The surface covered by the binder combined a nonpolar stretch of prolines and aliphatic side chains with charged residues and loops around its rim. It belonged to a bacterial polymerase nucleotidyl transferase domain-containing protein, and the 92-residue minibinder lay across it mainly through its second helix. All structures and effects on binding here are a prediction model's estimates, not measurements.

Target sequence: MTQAALLEHVTKTIVERFHPKRIMIFGSHARGEAGPDSDLDLFIEMDTLHRPPDRAIAISEVFGLRSWPLDIVVYTPEEVRRLRNINGTLLSVIEKEGKVLYEQR

Starting design: MDREEAYRKLKRIAERVKDFRNARNPRVREYGRILYYYTILYIEELRNGLSDVDEDIDDLREFLERMRRHAEEAGDEEYLRLFDELFAEVLA

Predicted starting complex, target first:
């Protein structure tokens, strides 16, 4: 499976199962610096009742144990609103350097 | 706990989280990356007055306890030692 096909599959699966507001890719893939062993770094904005550590677990478990590394960061829309204009936060870097894979209309 | 103490603990954990990313056990690697991003979120909220310090530390403690239970079940003594060091730093 090509990296593009993998990314499309992962994005579609997350959208169908979790109904996020937004999915972005960040890190080395977003910068065009990814190699075959690079992590897939996903940022997901979604409503959720999970405590922060359980958000990523819930999503990653859909994909099971994997041979490809997947990093998942999940913020709620409220957290996004609070943090997005504060310089030096992880979110500000993601929004500056990342690429949108999905955004709910 | 006061905010400065919580900040120091969270920063210490973020520094130690890189020990997990090369772990041989894939569950350890996964939970370590979650721990890293989770501590970053709490650090950022704490620095900007957006969080309840006691709730954040309680969440972190609960997550560390869950990670430790996984390490025990796997019999991973290296991970158990690393986790116990982190746990002591959070709870001391």
């Amino acid at each position: 499976m090509t990296q593009a096909a993998l990314l499309e599959h992962v994005t579609k699966t997350i959208v169908e199962r979790f109904h996020p507001k937004r999915i972005m890719i960040f890190g080395s893939h977003a910068r065009g610096e990814a190699g075959p062993d690079s992590d897939l770094d996903l940022f997901i904005e979604m409503d959720t009742l999970h405590r922060p550590p359980d958000r990523a677990i819930a999503i990653s478990e859909v994909f099971g144990l994997r041979s490809w590394p997947l990093d998942i960061v999940v913020y709620t829309p409220e957290e996004v609103r609070r943090l997005r204009n504060i310089n030096g936060t992880l979110l500000s870097v993601i929004e500056k350097e990342g690429k949108v894979l999905y955004e709910q209309r | 706990m006061d905010r400065e103490e919580a900040y120091r603990k969270l920063k210490r954990i973020a520094e130690r989280v890189k020990d997990f990313r090369n772990a041989r056990n894939p569950r350890v690697r996964e939970y370590g990356r979650i721990l890293y991003y989770y501590t970053i979120l709490y650090i950022e909220e704490l620095r900007n007055g957006l969080s309840d310090v006691d709730e954040d530390i309680d969440d972190l403690r609960e997550f560390l306890e869950r990670m430790r239970r996984h390490a025990e079940e796997a019999g991973d003594e290296e991970y158990l030692r690393l986790f116990d060091e982190l746990f002591a730093e959070v709870l001391a």

The first variant combined p.Pro26Gln and p.Leu41Phe. Binder Pro26 had rested on target Leu65, and Leu41 on target Pro52 and Tyr75. Predicted affinity went up, and both replacements were kept. Gln26 hydrogen-bonded to the backbone of target Arg66, while Phe41 retained the leucine's partners and also reached Glu79 and Leu83. The ring probably filled this patch more fully, although either replacement could have contributed.

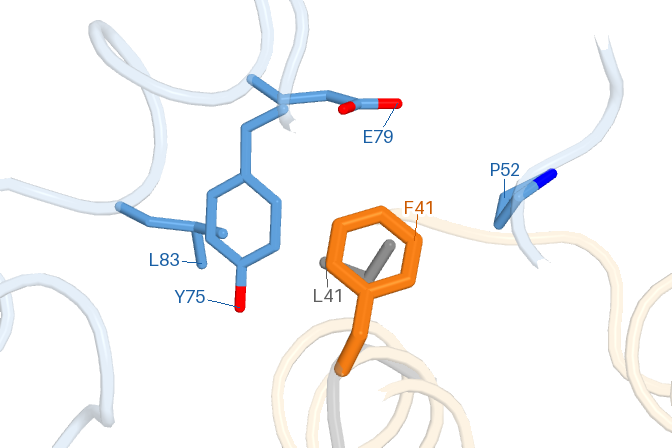
Binder p.Leu41Phe beside target Pro52, Tyr75, Glu79 and Leu83, with the old side chain gray, the new one orange and target residues blue. Dashes in these pictures mark polar contacts in a single prediction; only those that persist from model to model count as bonds in the text.

Next, p.Phe41Thr replaced that ring, and p.Leu50Arg changed a binder loop residue lying against target Arg82. The modelled interface became much weaker. Thr41 touched and hydrogen-bonded to target Tyr75 but reached none of the ring's other partners, and Arg50 found no lasting contact. Lost nonpolar coverage and a positive charge near Arg82 were both plausible causes.

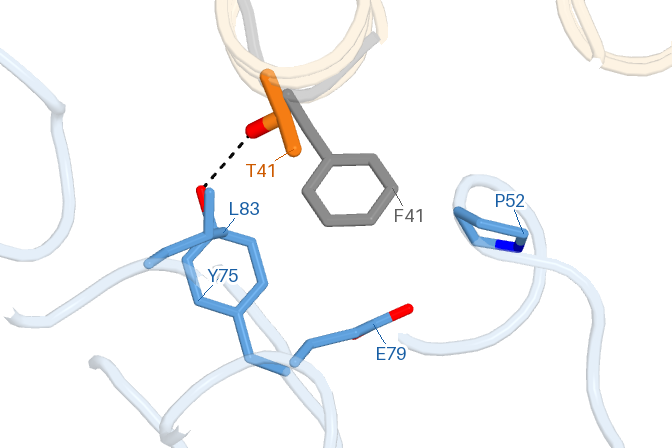
Binder p.Phe41Thr with target Pro52, Tyr75, Glu79 and Leu83.

The pair p.Tyr37His and p.Tyr38Trp altered neighbouring aromatics. Binder Tyr37 had covered target Phe26, Asp71, Val73 and Leu90. Tyr38 had met target Pro52, Pro53 and Arg55, hydrogen-bonding to the backbone of Pro52 and Val74. The model suggested that the pair hindered recognition. His37 hydrogen-bonded to Asp71 but left Phe26 and Leu90, and binder Arg33 lost its salt bridge to Asp71. Trp38 touched more surface but gave up the Val74 bond. Histidine may have been too small and polar, or tryptophan too bulky.

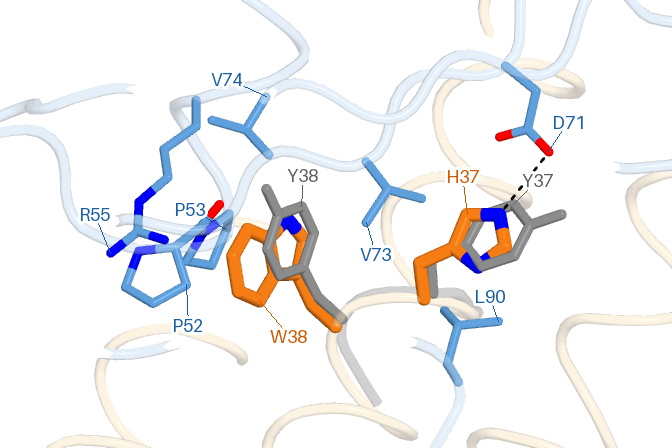
Binder p.Tyr37His and p.Tyr38Trp among target Pro52, Pro53, Asp71, Val73, Val74 and Leu90.

Another variant carried p.Glu44Tyr and p.Glu55Val. Binder Glu44 had lain against target Thr89 and hydrogen-bonded to the Leu90 backbone, while Glu55 had formed a salt bridge with target Arg51. The predicted complex seemed far more loosely bound. Tyr44 shifted its hydrogen bond to the backbone of target Gly88, and Val55 lost touch with the target. A rigid ring may have suited the loop poorly, though the change at 55 could also have mattered.

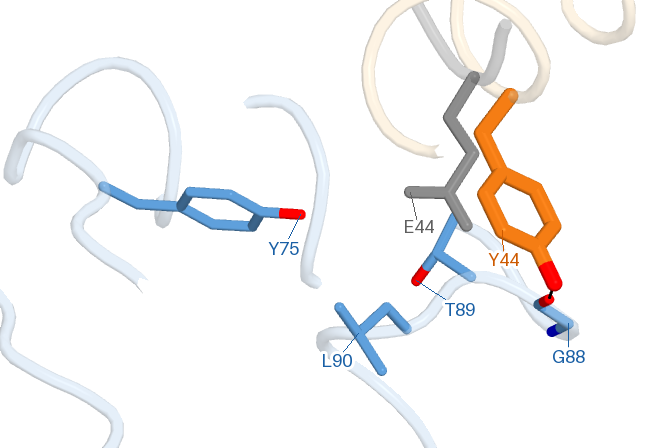
Binder p.Glu44Tyr near target Gly88, Thr89 and Leu90.

On its own, p.Gln26Ser shortened the binder residue bonded to the backbone of target Arg66. Computed binding paralleled the best design so far, which kept Gln26. Serine made no persistent contact, so that hydrogen bond apparently added little.

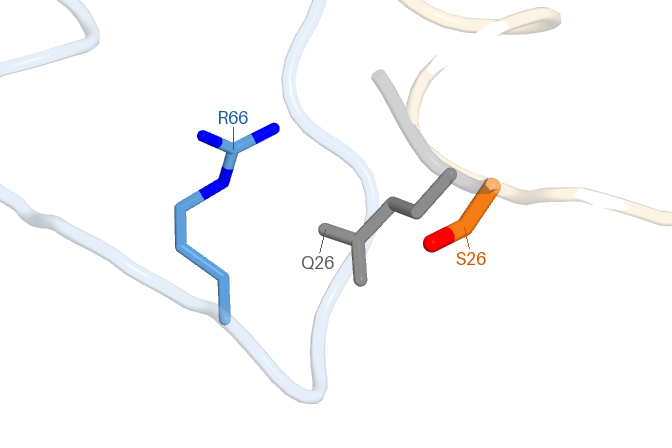
Binder p.Gln26Ser next to target Arg66.

Then came p.Arg29Met, p.Leu50Phe and p.Glu55Arg. Binder Arg29 had lacked a regular partner, Leu50 had leaned on target Arg82, and Glu55 had paired with target Arg51. Predicted affinity rose, and all three were carried forward. Met29 also lacked a partner, Phe50 stayed against Arg82, and Arg55 lay beside Arg51 despite their like charges. An aromatic face can sit favourably against arginine, but the contacts did not clearly explain the gain.

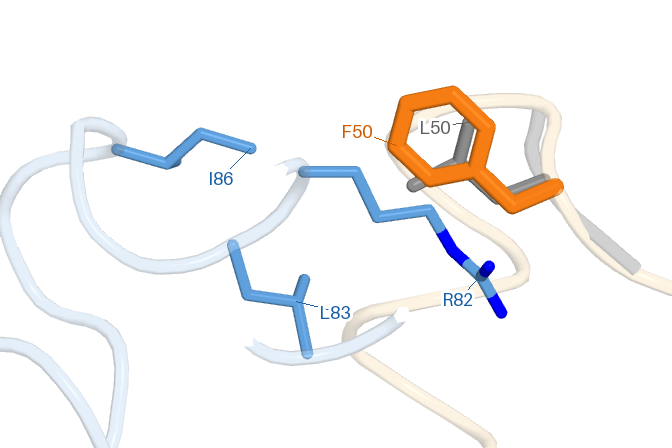
Binder p.Leu50Phe with target Arg82, Leu83 and Ile86.

The replacements p.Ile34Leu, p.Glu44Asn and p.Arg55Lys were made together. Binder Ile34 had touched target Pro53 and Ala56, Glu44 had held the Thr89–Leu90 segment, and Arg55 had adjoined target Arg51. The interface was predicted to become much weaker. Leu34 kept only Ala56, Asn44 kept Thr89 without the backbone bond, and Lys55 behaved like the arginine. Binder Tyr42 also left Pro53. Poorer fit around that proline or shorter reach at 44 may have been responsible.

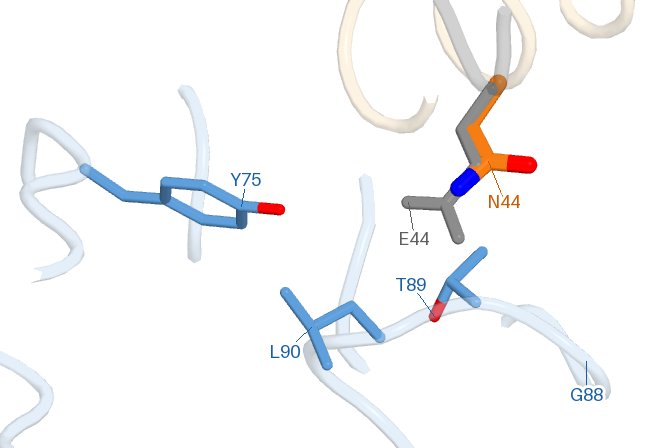
Binder p.Glu44Asn near target Gly88, Thr89 and Leu90.

With p.Glu44Ile, the glutamate contacting target Thr89 and Leu90 was changed alone. The model indicated poorer recognition. Isoleucine still met Thr89 but its side chain could not hydrogen-bond, and binder Glu45 came near the like-charged target Glu79. A branched, nonpolar residue seemed ill suited to this loop edge.

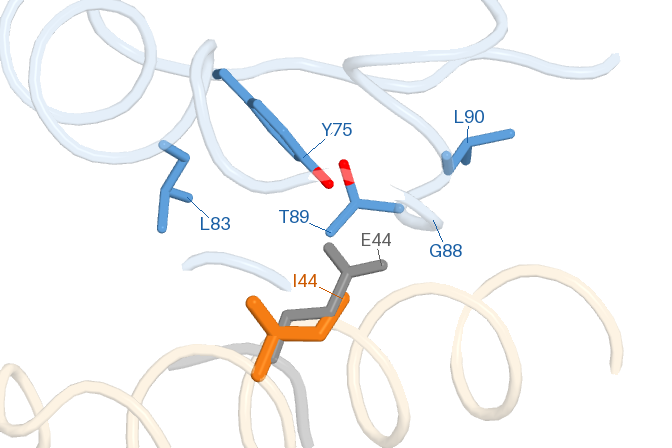
Binder p.Glu44Ile with target Leu83, Gly88, Thr89 and Leu90.

Together, p.Phe41Leu, p.Phe50Leu and p.Arg55Glu restored starting residues. Binder Phe41 had spanned target Pro52, Tyr75, Glu79 and Leu83, Phe50 had met Arg82, and Arg55 had flanked Arg51. The modelled complex seemed more loosely bound. Leu41 fell short of Glu79 and Leu83, while Leu50 still touched Arg82. Glu55 regained its salt bridge, which apparently could not compensate for losing the rings.

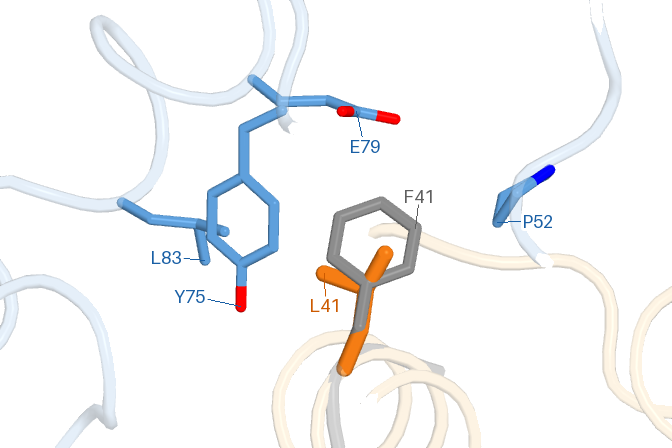
Binder p.Phe41Leu beside target Pro52, Tyr75, Glu79 and Leu83.

A further variant joined p.Arg27Lys, p.Glu30Asp and p.Leu82Lys. Binder Arg27 had grazed target Glu61, Glu30 had formed a salt bridge with target Arg66, and Leu82 had no settled target contact. Its predicted binding outperformed the best design so far, and it took that place. Each new residue behaved like its predecessor, while binder Gln26 gained a hydrogen bond to the backbone of target Gly64. Shorter Asp30 may have let that loop sit closer, but the cause remained uncertain.

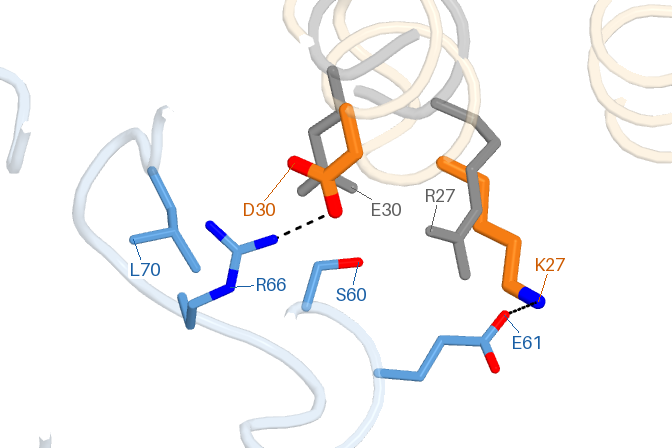
Binder p.Arg27Lys and p.Glu30Asp with target Ser60, Glu61, Arg66 and Leu70.

The single replacement p.Glu44Phe again changed the binder's partner for target Thr89 and Leu90. Predicted affinity went down. The ring lay on Gly88 and Thr89 without a hydrogen bond, and binder Tyr42 and Asp59 both lost contact with target Pro53. Its bulk may have nudged the binder out of position.

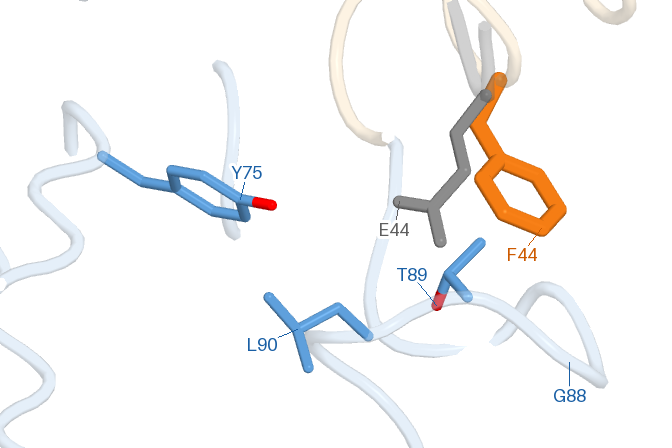
Binder p.Glu44Phe near target Gly88, Thr89 and Leu90.

The set p.Gln26Met, p.Arg33Phe and p.Arg55Leu exchanged polar residues for nonpolar ones. Binder Gln26 had bonded to the backbone of target Gly64 and Arg66, Arg33 had bridged to target Asp39 and Asp71, and Arg55 had touched Arg51. The computed interface became far weaker. Met26 lay against target Arg66 and Ser67, Leu55 disengaged, and binder Tyr38 lost its backbone bonds. Phe33 covered both aspartates without balancing their charge, the likeliest cause, though it was never tested alone.

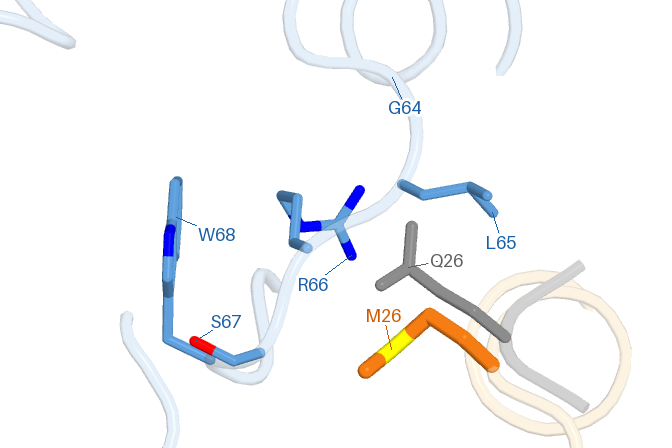
Binder p.Gln26Met along target Gly64, Leu65, Arg66, Ser67 and Trp68.

By itself, p.Tyr38Val replaced the binder ring that touched target Pro52 and Pro53 and hydrogen-bonded to the backbone of Pro52 and Val74. The model suggested enhanced recognition, and valine was retained. It kept both proline contacts without the hydrogen bonds, while binder Met29 and Arg33 newly reached target Pro69. A compact side chain probably let the helix settle more comfortably.

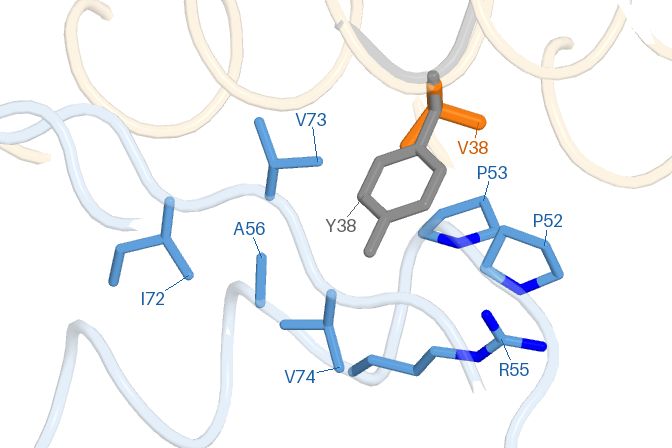
Binder p.Tyr38Val among target Pro52, Pro53, Ala56, Val73 and Val74.

The next variant paired p.Phe63Thr with p.Leu91Phe. Binder Phe63 had rested on target Pro53 and Ile57, whereas Leu91 had no consistent target partner. The predicted complex seemed more tightly bound, and both were kept. Thr63 touched only Pro53, and Phe91 remained uninvolved. The contacts did not explain this, though reduced crowding or a change within the binder was possible.

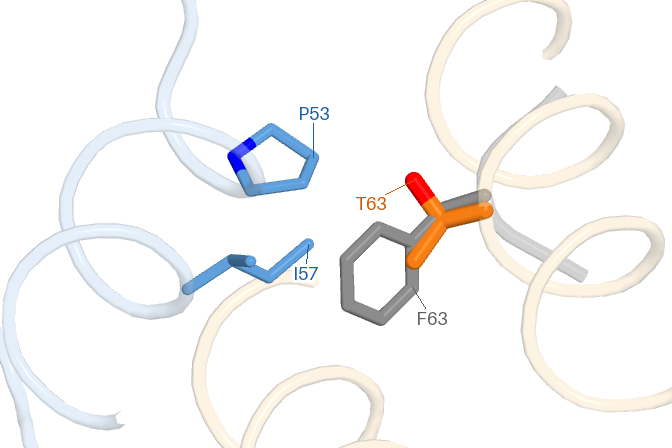
Binder p.Phe63Thr beside target Pro53 and Ile57.

In p.Glu44Lys, the binder residue facing target Thr89 and Leu90 reversed its charge. Modelled binding matched the best design so far, and Glu44 stayed. Lysine kept Thr89 but lost the backbone bond, so that loss alone could not explain the earlier declines. What glutamate and lysine shared, a long, flexible chain with a charged tip, probably mattered more.

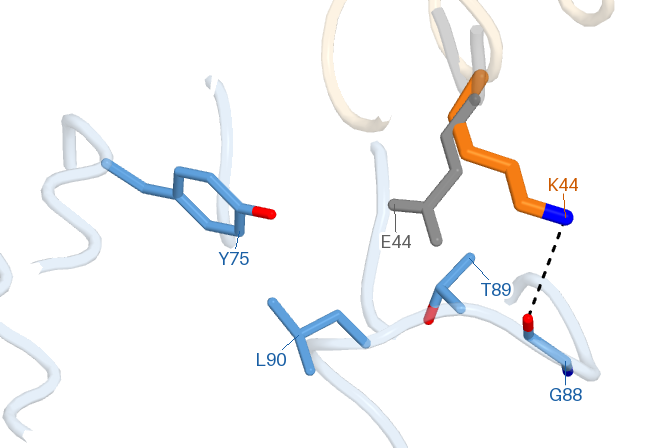
Binder p.Glu44Lys near target Gly88, Thr89 and Leu90.

The combination p.Met29Glu and p.Arg55Met changed the binder residues touching target Pro69 and Arg51, respectively. Predicted affinity stayed about the same, and neither was adopted. Glu29 only brushed Pro69, which binder Arg33 also left, while Met55 met Arg51 without like-charge repulsion. Either both positions were tolerant or their effects cancelled.

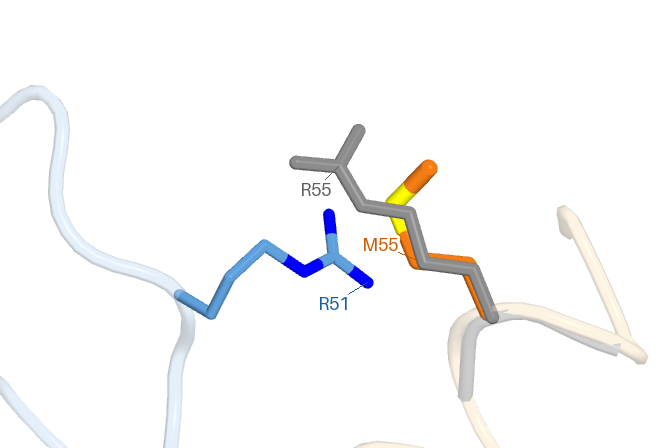
Binder p.Arg55Met next to target Arg51.

The best design overall was the one completed by p.Phe63Thr and p.Leu91Phe. It also carried p.Pro26Gln, p.Arg27Lys, p.Arg29Met, p.Glu30Asp, p.Tyr38Val, p.Leu41Phe, p.Leu50Phe, p.Glu55Arg and p.Leu82Lys. It was predicted to bind far better than the start, with a confidently modelled interface.

Final design: MDREEAYRKLKRIAERVKDFRNARNQKVMDYGRILYYVTIFYIEELRNGFSDVDRDIDDLRETLERMRRHAEEAGDEEYLRKFDELFAEVFA

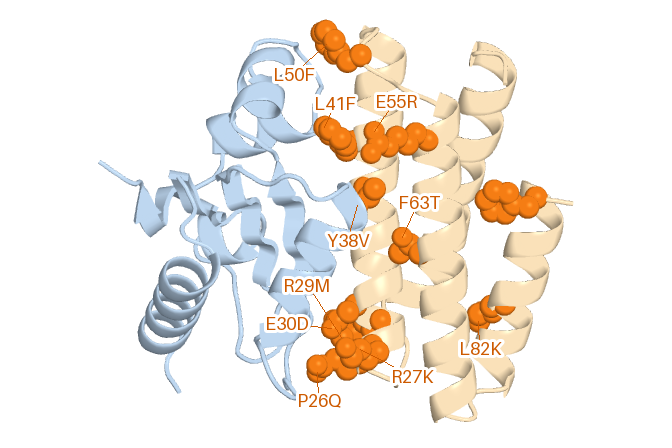
The final complex, with the target pale blue, the binder pale orange and side chains that differ from the start as orange spheres.

For this target, the predictions favoured a helix with nonpolar side chains sized to their sites. Compact valine at binder position 38 suited target Pro52 and Pro53. Mostly on evidence from combined replacements, they also favoured Phe41 across target Pro52, Tyr75 and Leu83, Tyr37 over Val73 and Leu90, Ile34 against Ala56 and Ile57, and Phe50 against Arg82.

Around that centre, the preferred models matched charges: binder Arg33 with target Asp39 and Asp71, Asp30 with Arg66, Lys27 with Glu61, and Asp56 and Asp59 with Arg51. Binder position 44 did best with a long, flexible, charged residue, while 26, 29 and 55 appeared more tolerant. The predictions argued against aromatic or branched nonpolar residues at 44 and, less directly, against shrinking 37 or 41, placing arginine at 50, or removing the positive charge at 33.